Side-chain substitutions in a minibinder against a chagasin domain protein

The target is the proteinase inhibitor I42 chagasin domain-containing protein from Chitinophaga.

Target sequence, which may be one domain of the protein: MEVEVKEIKVGTSLPIILPGLGTAGFQWFFKADTEDFIDIKPYHYTVDSMLQQAGNSNDDVFLITGKAPGLTNVTFEQRRVWEKDGVAINTKNLAITVV

Starting minibinder: SELEKEFLENVKEYFEEQGVPRIEEFMPDAEELLRRLREARSFDEIIRVLEEYARRYAGMPYVREQLEKMIEEAKEGKADLEERLRELAAQ

The two are predicted to dock like this:
């Protein structure tokens, strides 16, 4: 299991780009071990020039914003949308320290 | 069936938490869409609601594209449910 380590400042945002499969029904879901230190929300491409260069219409983009200093572990799982507890076919793990 | 209820609730939760939020800033009536999705009692109802909104927003390519993706997700969920119900009936 690989964990990507990130550090962000309070009030700054980190875009996370996750590759899509191009097959309907598989999407990325996220879960953080706490809501105290970060905010995570789905994001779209229209205003971020960096994401415009990297964008793929099938990619999922999430925006993580630092709210308060602390450590949060975030797991992203790619699975069928109708199977909440189904087996993920891909995962991405982040350890985010907000300073 | 219990399986149908489970699949339907999971799809609704995904649409509420991720699907509609991707486009809600471009949709003045996003709250109405969410309410209608929550009230739907079948995959066919979900598909019909989403198709209505995809037509309403046909002039906004990004919004229409996202709604069409949600329609295809609902259709795939319906198809998988039907296959699994056939498998259970064969036991």
């Amino acid at each position: 299991m690989e964990v990507e380590v990130k550090e962000i400042k309070v009030g700054t945002s980190l875009p996370i780009i996750l590759p899509g499969l191009g097959t309907a029904g598989f999407q990325w879901f996220f879960k953080a071990d706490t809501e105290d230190f970060i905010d995570i929300k789905p994001y779209h491409y229209t205003v971020d020039s960096m994401l415009q260069q990297a964008g793929n219409s099938n990619d999922d983009v999430f925006l993580i914003t630092g709210k308060a200093p602390g450590l949060t572990n975030v797991t992203f799982e790619q699975r069928r949308v109708w199977e909440k507890d189904g087996v993920a076919i891909n995962t991405k793990n982040l350890a985010i320290t907000v300073v | 069936s219990e399986l149908e209820k489970e699949f339907l609730e999971n799809v609704k939760e995904y649409f509420e938490e991720q699907g509609v939020p991707r486009i809600e800033e471009f949709m003045p009536d996003a709250e109405e869409l969410l309410r209608r999705l929550r009230e739907a009692r079948s995959f066919d109802e979900i598909i019909r609601v989403l198709e209505e909104y995809a037509r309403r927003y046909a002039g906004m390519p990004y919004v229409r594209e996202q709604l069409e993706k949600m329609i295809e997700e609902a259709k795939e969920g319906k198809a998988d449910l039907e296959e699994r119900l056939r498998e259970l009936a064969a036991q």

All structures and effects on binding described here are computed, not measured.

The first mutant, N10A+M60H, leaves predicted affinity essentially unchanged. The binder's Asn10, in helix 1, hydrogen bonds to the backbone of target Trp82. Alanine gives up that bond but still rests against the target's Trp82 and Lys84. Binder position 60 lies in a loop and makes no lasting contact with either side chain. The starting sequence remains the working design.

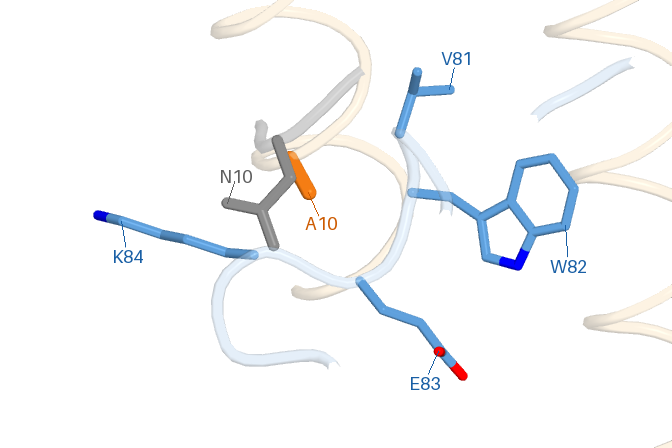
N10A, with the old side chain in gray, the new one in orange, and target Val81, Trp82, Glu83 and Lys84 in blue. Each close-up shows one of several predicted models, with close polar atoms joined by dashes; the text goes by what most predictions agree on, which may be fewer bonds.

With F7V+G77I, predicted affinity falls sharply. The binder's Phe7 lies against target Trp82 and Glu83, and its Gly77, in helix 4, grazes the same tryptophan. Valine may be too short to replace the ring, or isoleucine may crowd the site, but the mutant has no reliable modelled position in which to check either idea.

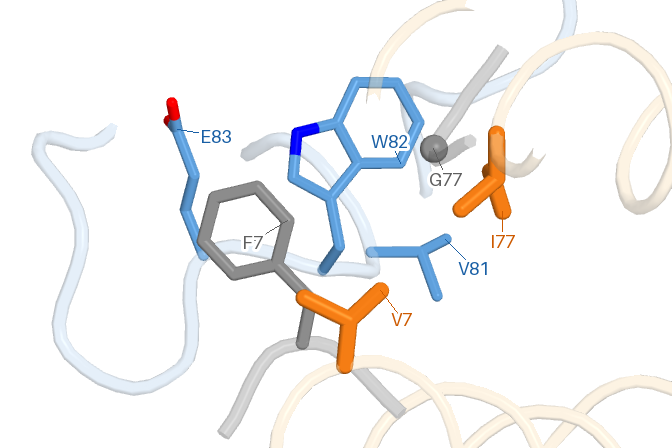
F7V+G77I beside target Val81, Trp82 and Glu83.

R22K+K69R+E76D is predicted to bind about as tightly as the working design, and is not kept. Every charge is conserved, and lysine at binder position 22 preserves the salt bridge to target Asp60 while adding contact with Pro42. In helix 4, residue 69 stays at the margin, and the shorter Asp76 reaches target Trp82 but no longer Ala24.

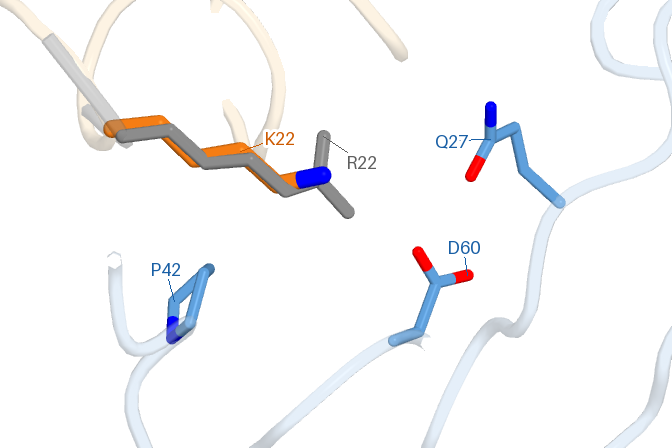
R22K with target Gln27, Pro42 and Asp60.

Predicted affinity falls with F7M+E65Y. One substitution swaps the ring beside target Trp82 for a flexible chain, and the other puts a ring on helix 4 where the binder's Glu65 has no stable partner. The complex cannot be modelled with confidence, so the cost cannot be assigned to either.

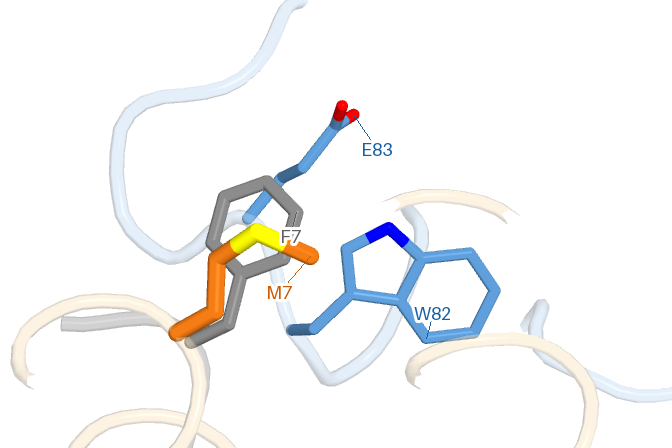
F7M next to target Trp82 and Glu83.

The mutant E17I+Q18W+G77V is predicted to bind far more weakly, and its placement is uncertain. The binder's Glu17 and Gly77 only brush the target, whereas its Gln18 hydrogen bonds to the backbone of target Trp28 and fits against Pro42 and Phe62. A bulky tryptophan probably cannot reproduce that arrangement, though the other substitutions may contribute.

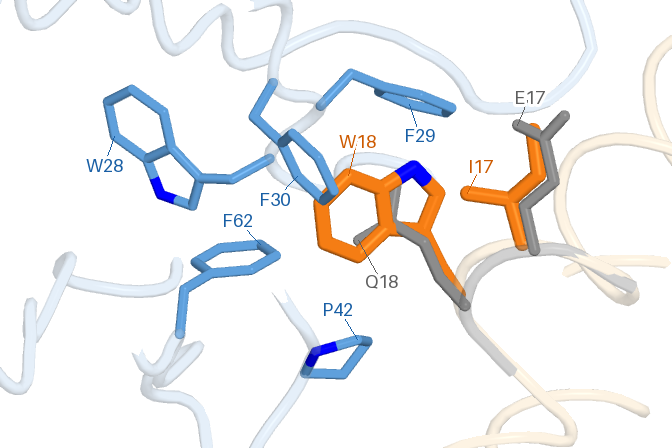
Q18W+E17I laid onto the earlier design's pose, with target Trp28, Phe29, Phe30, Pro42 and Phe62.

For E72R+R84M, predicted affinity falls steeply. Methionine removes the salt bridge from binder Arg84 to target Glu83, along with a possible repulsion from target Arg80. E72R reverses a charge at the fringe, near target Ala24. The missing bridge is a plausible cause, but there is no dependable structure to support it.

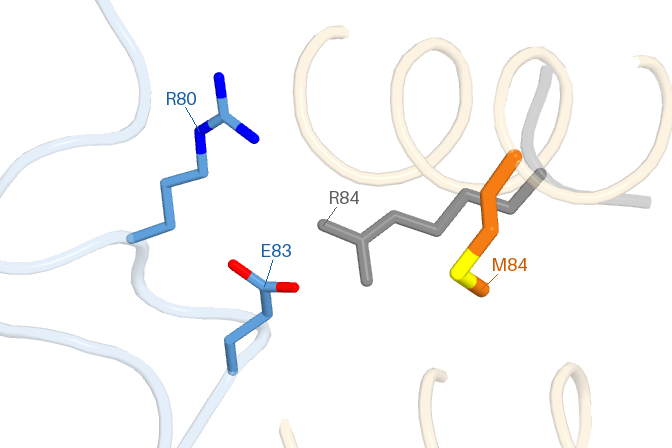
R84M overlaid on the earlier design's pose, with target Arg80 and Glu83.

E6L+V11G is predicted to bind more weakly, with no well-defined docking position. Leucine removes a negative charge close to target Asp85, which might be expected to help. However, the binder's Val11 touches target Trp82, and glycine both deletes that side chain and tends to destabilize helices, making it the likelier culprit.

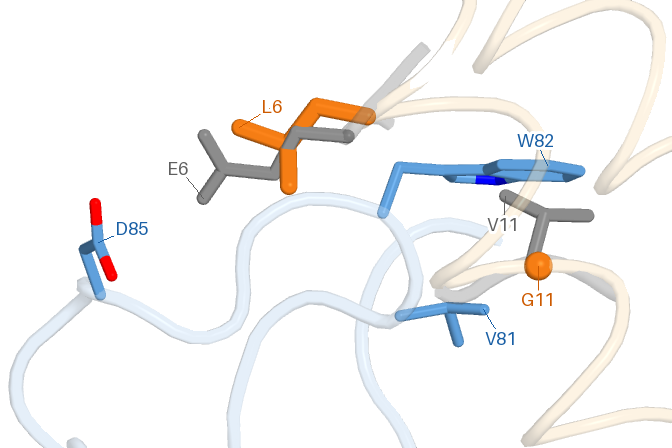
V11G+E6L near target Val81, Trp82 and Asp85.

With Y62R+E73Q, both in helix 4, predicted affinity rises. Arg62 lies against target His44, as the tyrosine does. Glu73 hydrogen bonds to target Gln27, while the neutral Gln73 settles against target Ala24 and bonds to its backbone. Elsewhere, binder Arg22 gains a bond to the backbone of target Val61 and binder Lys69 pairs with target Asp60, while the binder's Glu25 and Phe26 let go of His44. The benefit may come from this wider adjustment, and the mutant becomes the working design.

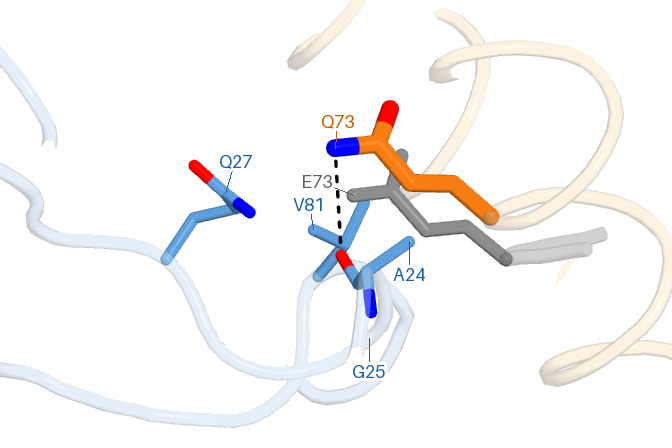
E73Q among target Ala24, Gly25, Gln27 and Val81.

Predicted affinity falls for E13K+Y14W, in helix 1. Lysine turns a salt bridge with target Lys84 into a meeting of like charges. Tryptophan covers the target's Gln27, Phe29 and Val81 as the binder's Tyr14 does, but loses the hydrogen bond to Gln27. Either polar loss could account for the result.

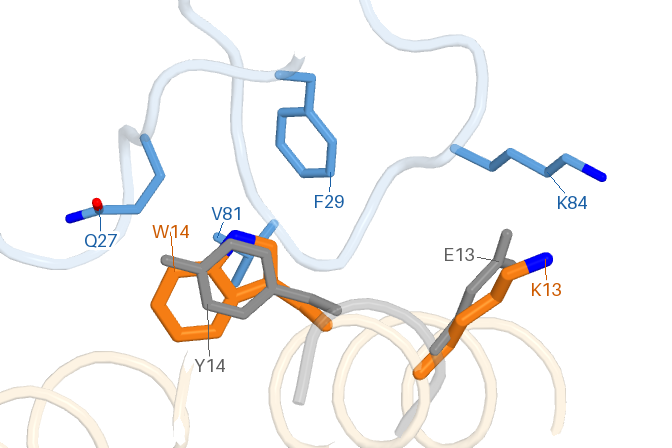
Y14W+E13K with target Gln27, Phe29, Val81 and Lys84.

E76M+G77F is predicted to bind more weakly. The binder's Glu76 hydrogen bonds to the backbone of target Ala24 and Gly25, and methionine forfeits those bonds. The new Phe77 reaches the target's Ala24, Val81 and Trp82, but binder Val11 loses its contact with Trp82. The added nonpolar surface apparently does not repay what is lost.

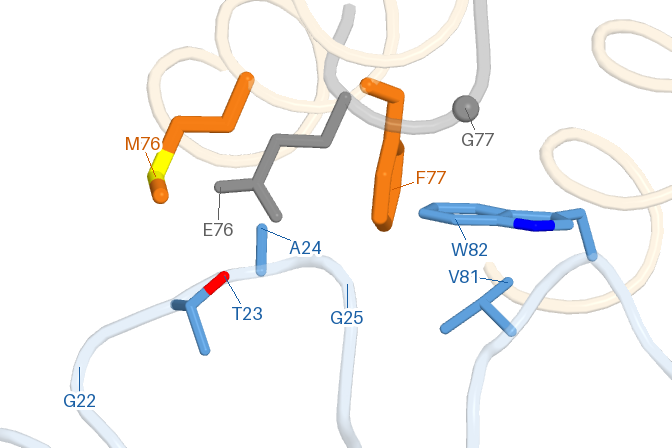
E76M+G77F with the target's Gly22 to Gly25, Val81 and Trp82.

In Q18M+Q66A+D80W, predicted affinity falls. Met18 shifts to the target's Phe29 and Phe30 and lacks glutamine's bond to the Trp28 backbone. The binder's Trp80 leans on target Arg80 and Trp82 but gives up aspartate's hydrogen bond to the latter, while Q66A removes only a glancing contact. Trading hydrogen bonds for hydrophobic contact seems a poor exchange here.

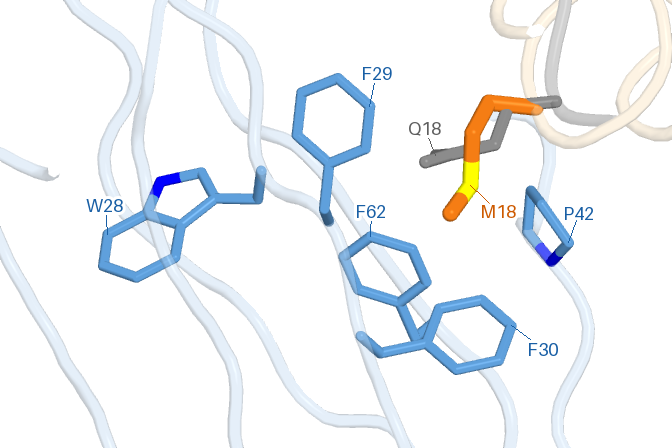
Q18M beside target Trp28, Phe29, Phe30, Pro42 and Phe62.

The mutant F26E+Q73I is predicted to bind more tightly. Ile73 drops the hydrogen bond to target Ala24 but stays against that residue and also reaches Val81, two nonpolar neighbors that suit a branched hydrocarbon. Binder position 26 has no steady contact before or after, so isoleucine is the more visible explanation, although it is not tested alone. Both substitutions enter the working design.

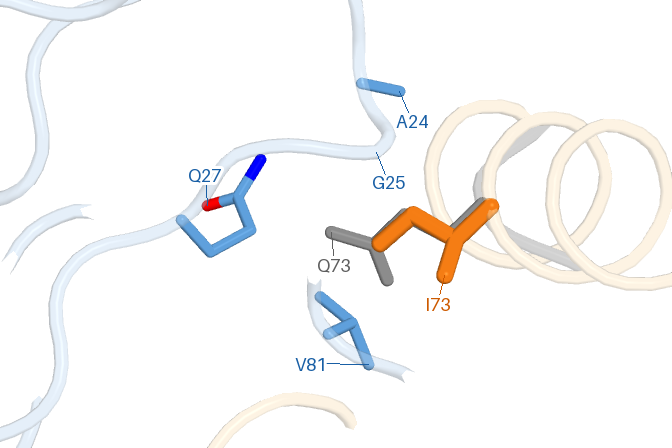
Q73I with target Ala24, Gly25, Gln27 and Val81.

Predicted affinity rises with F7M+E13N+E76Q. Glutamine can donate as well as accept hydrogen bonds, which may suit an exposed loop backbone: Gln76 bonds to target Gly22 and Gly25, rather than Ala24 and Gly25, and adds contact with Thr23. The binder's Met7 keeps target Trp82 while losing Glu83, and its Asn13 gives up the salt bridge to target Lys84. Neither the ring at 7 nor that bridge is therefore essential in this setting. All three substitutions are carried forward.

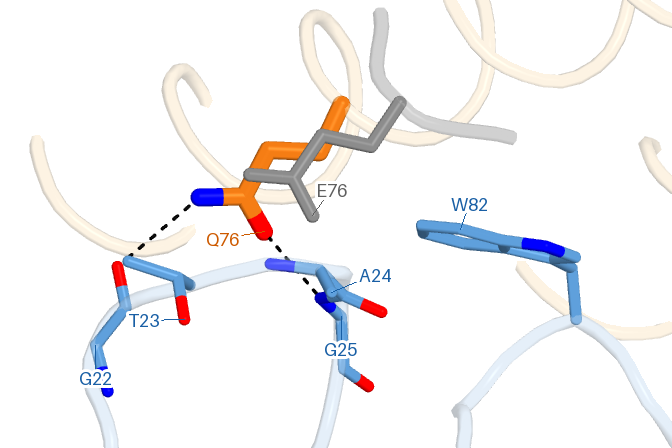
E76Q alongside target Gly22, Thr23, Ala24, Gly25 and Trp82.

Q18M+R62S+I73V is predicted to bind more weakly. Met18 again lacks the bond to target Trp28. In the working design, Arg62 now lies along target Tyr43 and Thr46 and bonds to the backbone of His44, whereas serine retains only Thr46. Val73 still touches target Val81 but exchanges Gln27 for Ala24. The lost backbone bonds are reasonable suspects.

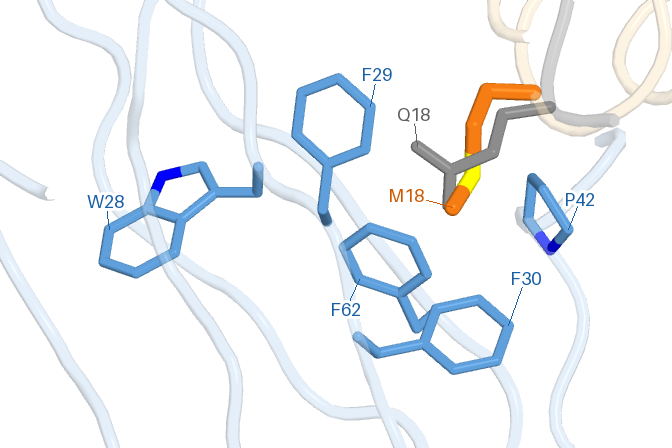
Q18M and the target's Trp28, Phe29, Phe30, Pro42 and Phe62.

P21I+I73R brings a large fall in predicted affinity, and no trustworthy complex emerges. The backbone of binder Pro21 hydrogen bonds to target Lys41, and replacing proline may alter the local shape. Ile73 sits against target Gln27 and Val81, where a long, charged arginine may fit poorly.

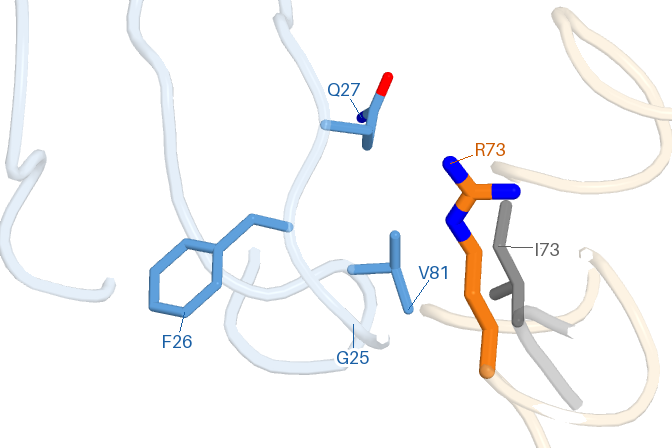
I73R near target Gly25, Phe26, Gln27 and Val81.

With E24R+R62P, the binder is predicted to bind more weakly. Its residue 24 hardly engages the target in either form. Pro62 only skims target His44 and Thr46, without arginine's hydrogen bond, and nearby binder Glu65 loses its hold on His44 too. Proline's short reach or its rigid backbone could be responsible.

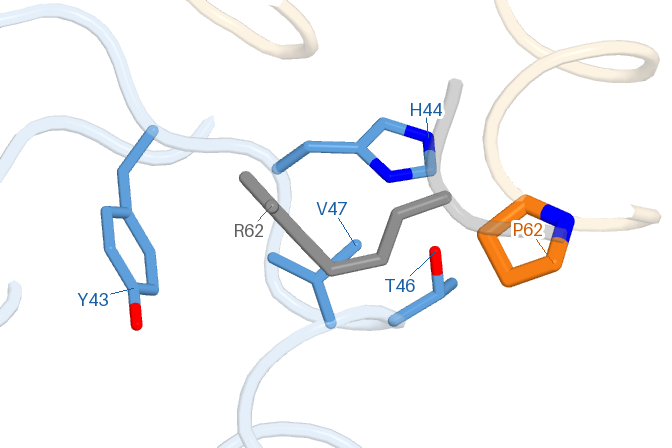
R62P with target Tyr43, His44, Thr46 and Val47.

Predicted affinity falls a long way with R22H+E25F+E65A. The binder's Arg22 forms a salt bridge with target Asp60 and bonds to the backbones of Tyr43 and Val61, while histidine merely touches Pro42. Ala65 loses glutamate's hydrogen bonds to target His44 and Val47, and Phe25 finds no stable partner. Dismantling two polar networks together probably explains the size of the drop.

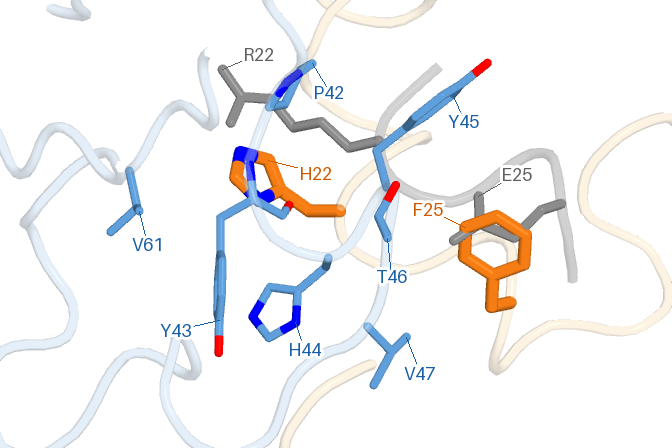
R22H+E25F with the target's Pro42 to Val47 and Val61.

N10A+R62Y is predicted to bind more weakly. Alanine removes the bond to the backbone of target Trp82. The restored Tyr62 touches target His44 but lacks arginine's backbone bond and its contacts with Tyr43 and Thr46. Since N10A is tolerated in the first mutant, position 62 is the likelier cause, though the surrounding sequence differs.

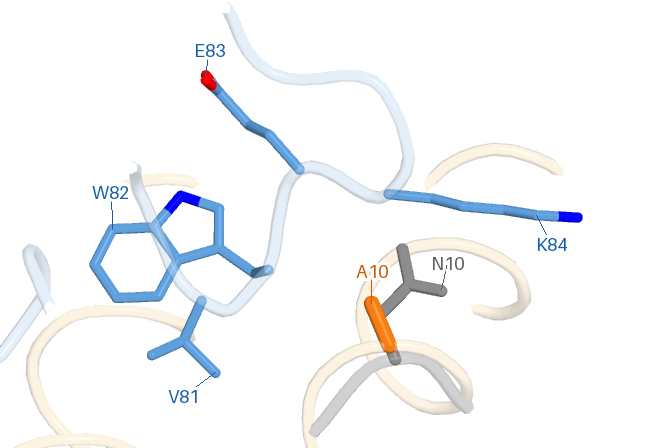
N10A beside target Val81, Trp82, Glu83 and Lys84.

For N10D+R22W+K69L, predicted affinity falls sharply and the binder's position becomes uncertain. Tryptophan cannot supply Arg22's salt bridge to target Asp60, and aspartate lacks the amide that Asn10 presents to target Trp82. The binder's Lys69 has only faint contacts, so the first two substitutions seem more likely to matter.

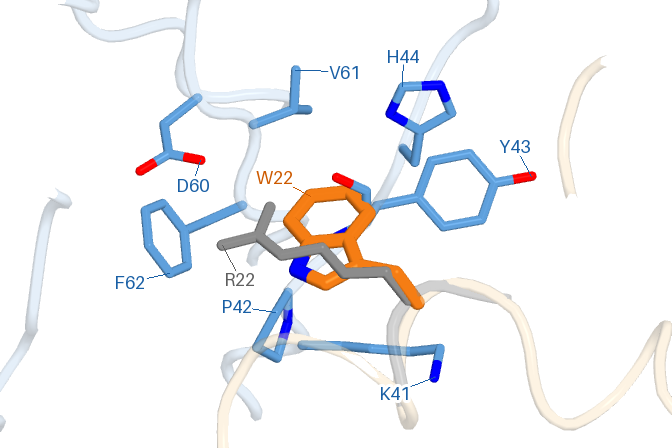
R22W placed on the earlier design's pose, with the target's Lys41 to His44 and Asp60 to Phe62.

The best design overall is the working design carrying F7M+E13N+F26E+Y62R+E73I+E76Q relative to the start. It is predicted to bind far more tightly than the starting minibinder, and its interface is modelled with confidence.

Final sequence: SELEKEMLENVKNYFEEQGVPRIEEEMPDAEELLRRLREARSFDEIIRVLEEYARRYAGMPRVREQLEKMIEIAKQGKADLEERLRELAAQ

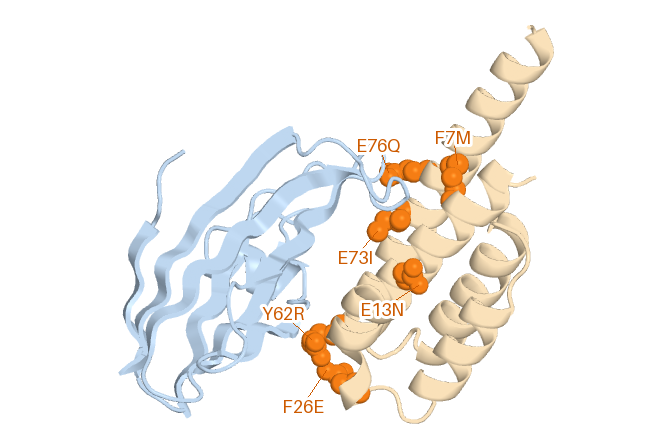
The final complex, with the target in pale blue, the binder in pale orange and the side chains that differ from the start as orange spheres.

The predictions favor a binder whose helices 1 and 4 surround the target's Trp82, using Met7, Asn10, Val11, Gln76 and Asp80. Nearby, they favor tyrosine at binder position 14, which both covers and hydrogen bonds to target Gln27, and a nonpolar isoleucine at 73 against target Val81.

They also favor polar side chains that reach the target's backbone. Glutamine at binder position 18 reaches Trp28, glutamine at 76 reaches Gly22 and Gly25, arginine at 62 reaches His44, and glutamate at 65 reaches Val47. Position 22 appears to need a long, positive side chain for target Asp60, and the binder's Arg84 keeps a salt bridge with target Glu83.

Because the substitutions come in groups, the warnings are inferences. The predictions disfavor hydrophobic replacements for Gln18, aromatic rings at 22, short side chains at 7 or 62, glycine at 11, arginine at 73 and added bulk at Gly77. Mutants that give up hydrogen bonds for nonpolar contact usually have lower predicted affinity, with the one carrying Ile73 the clear exception.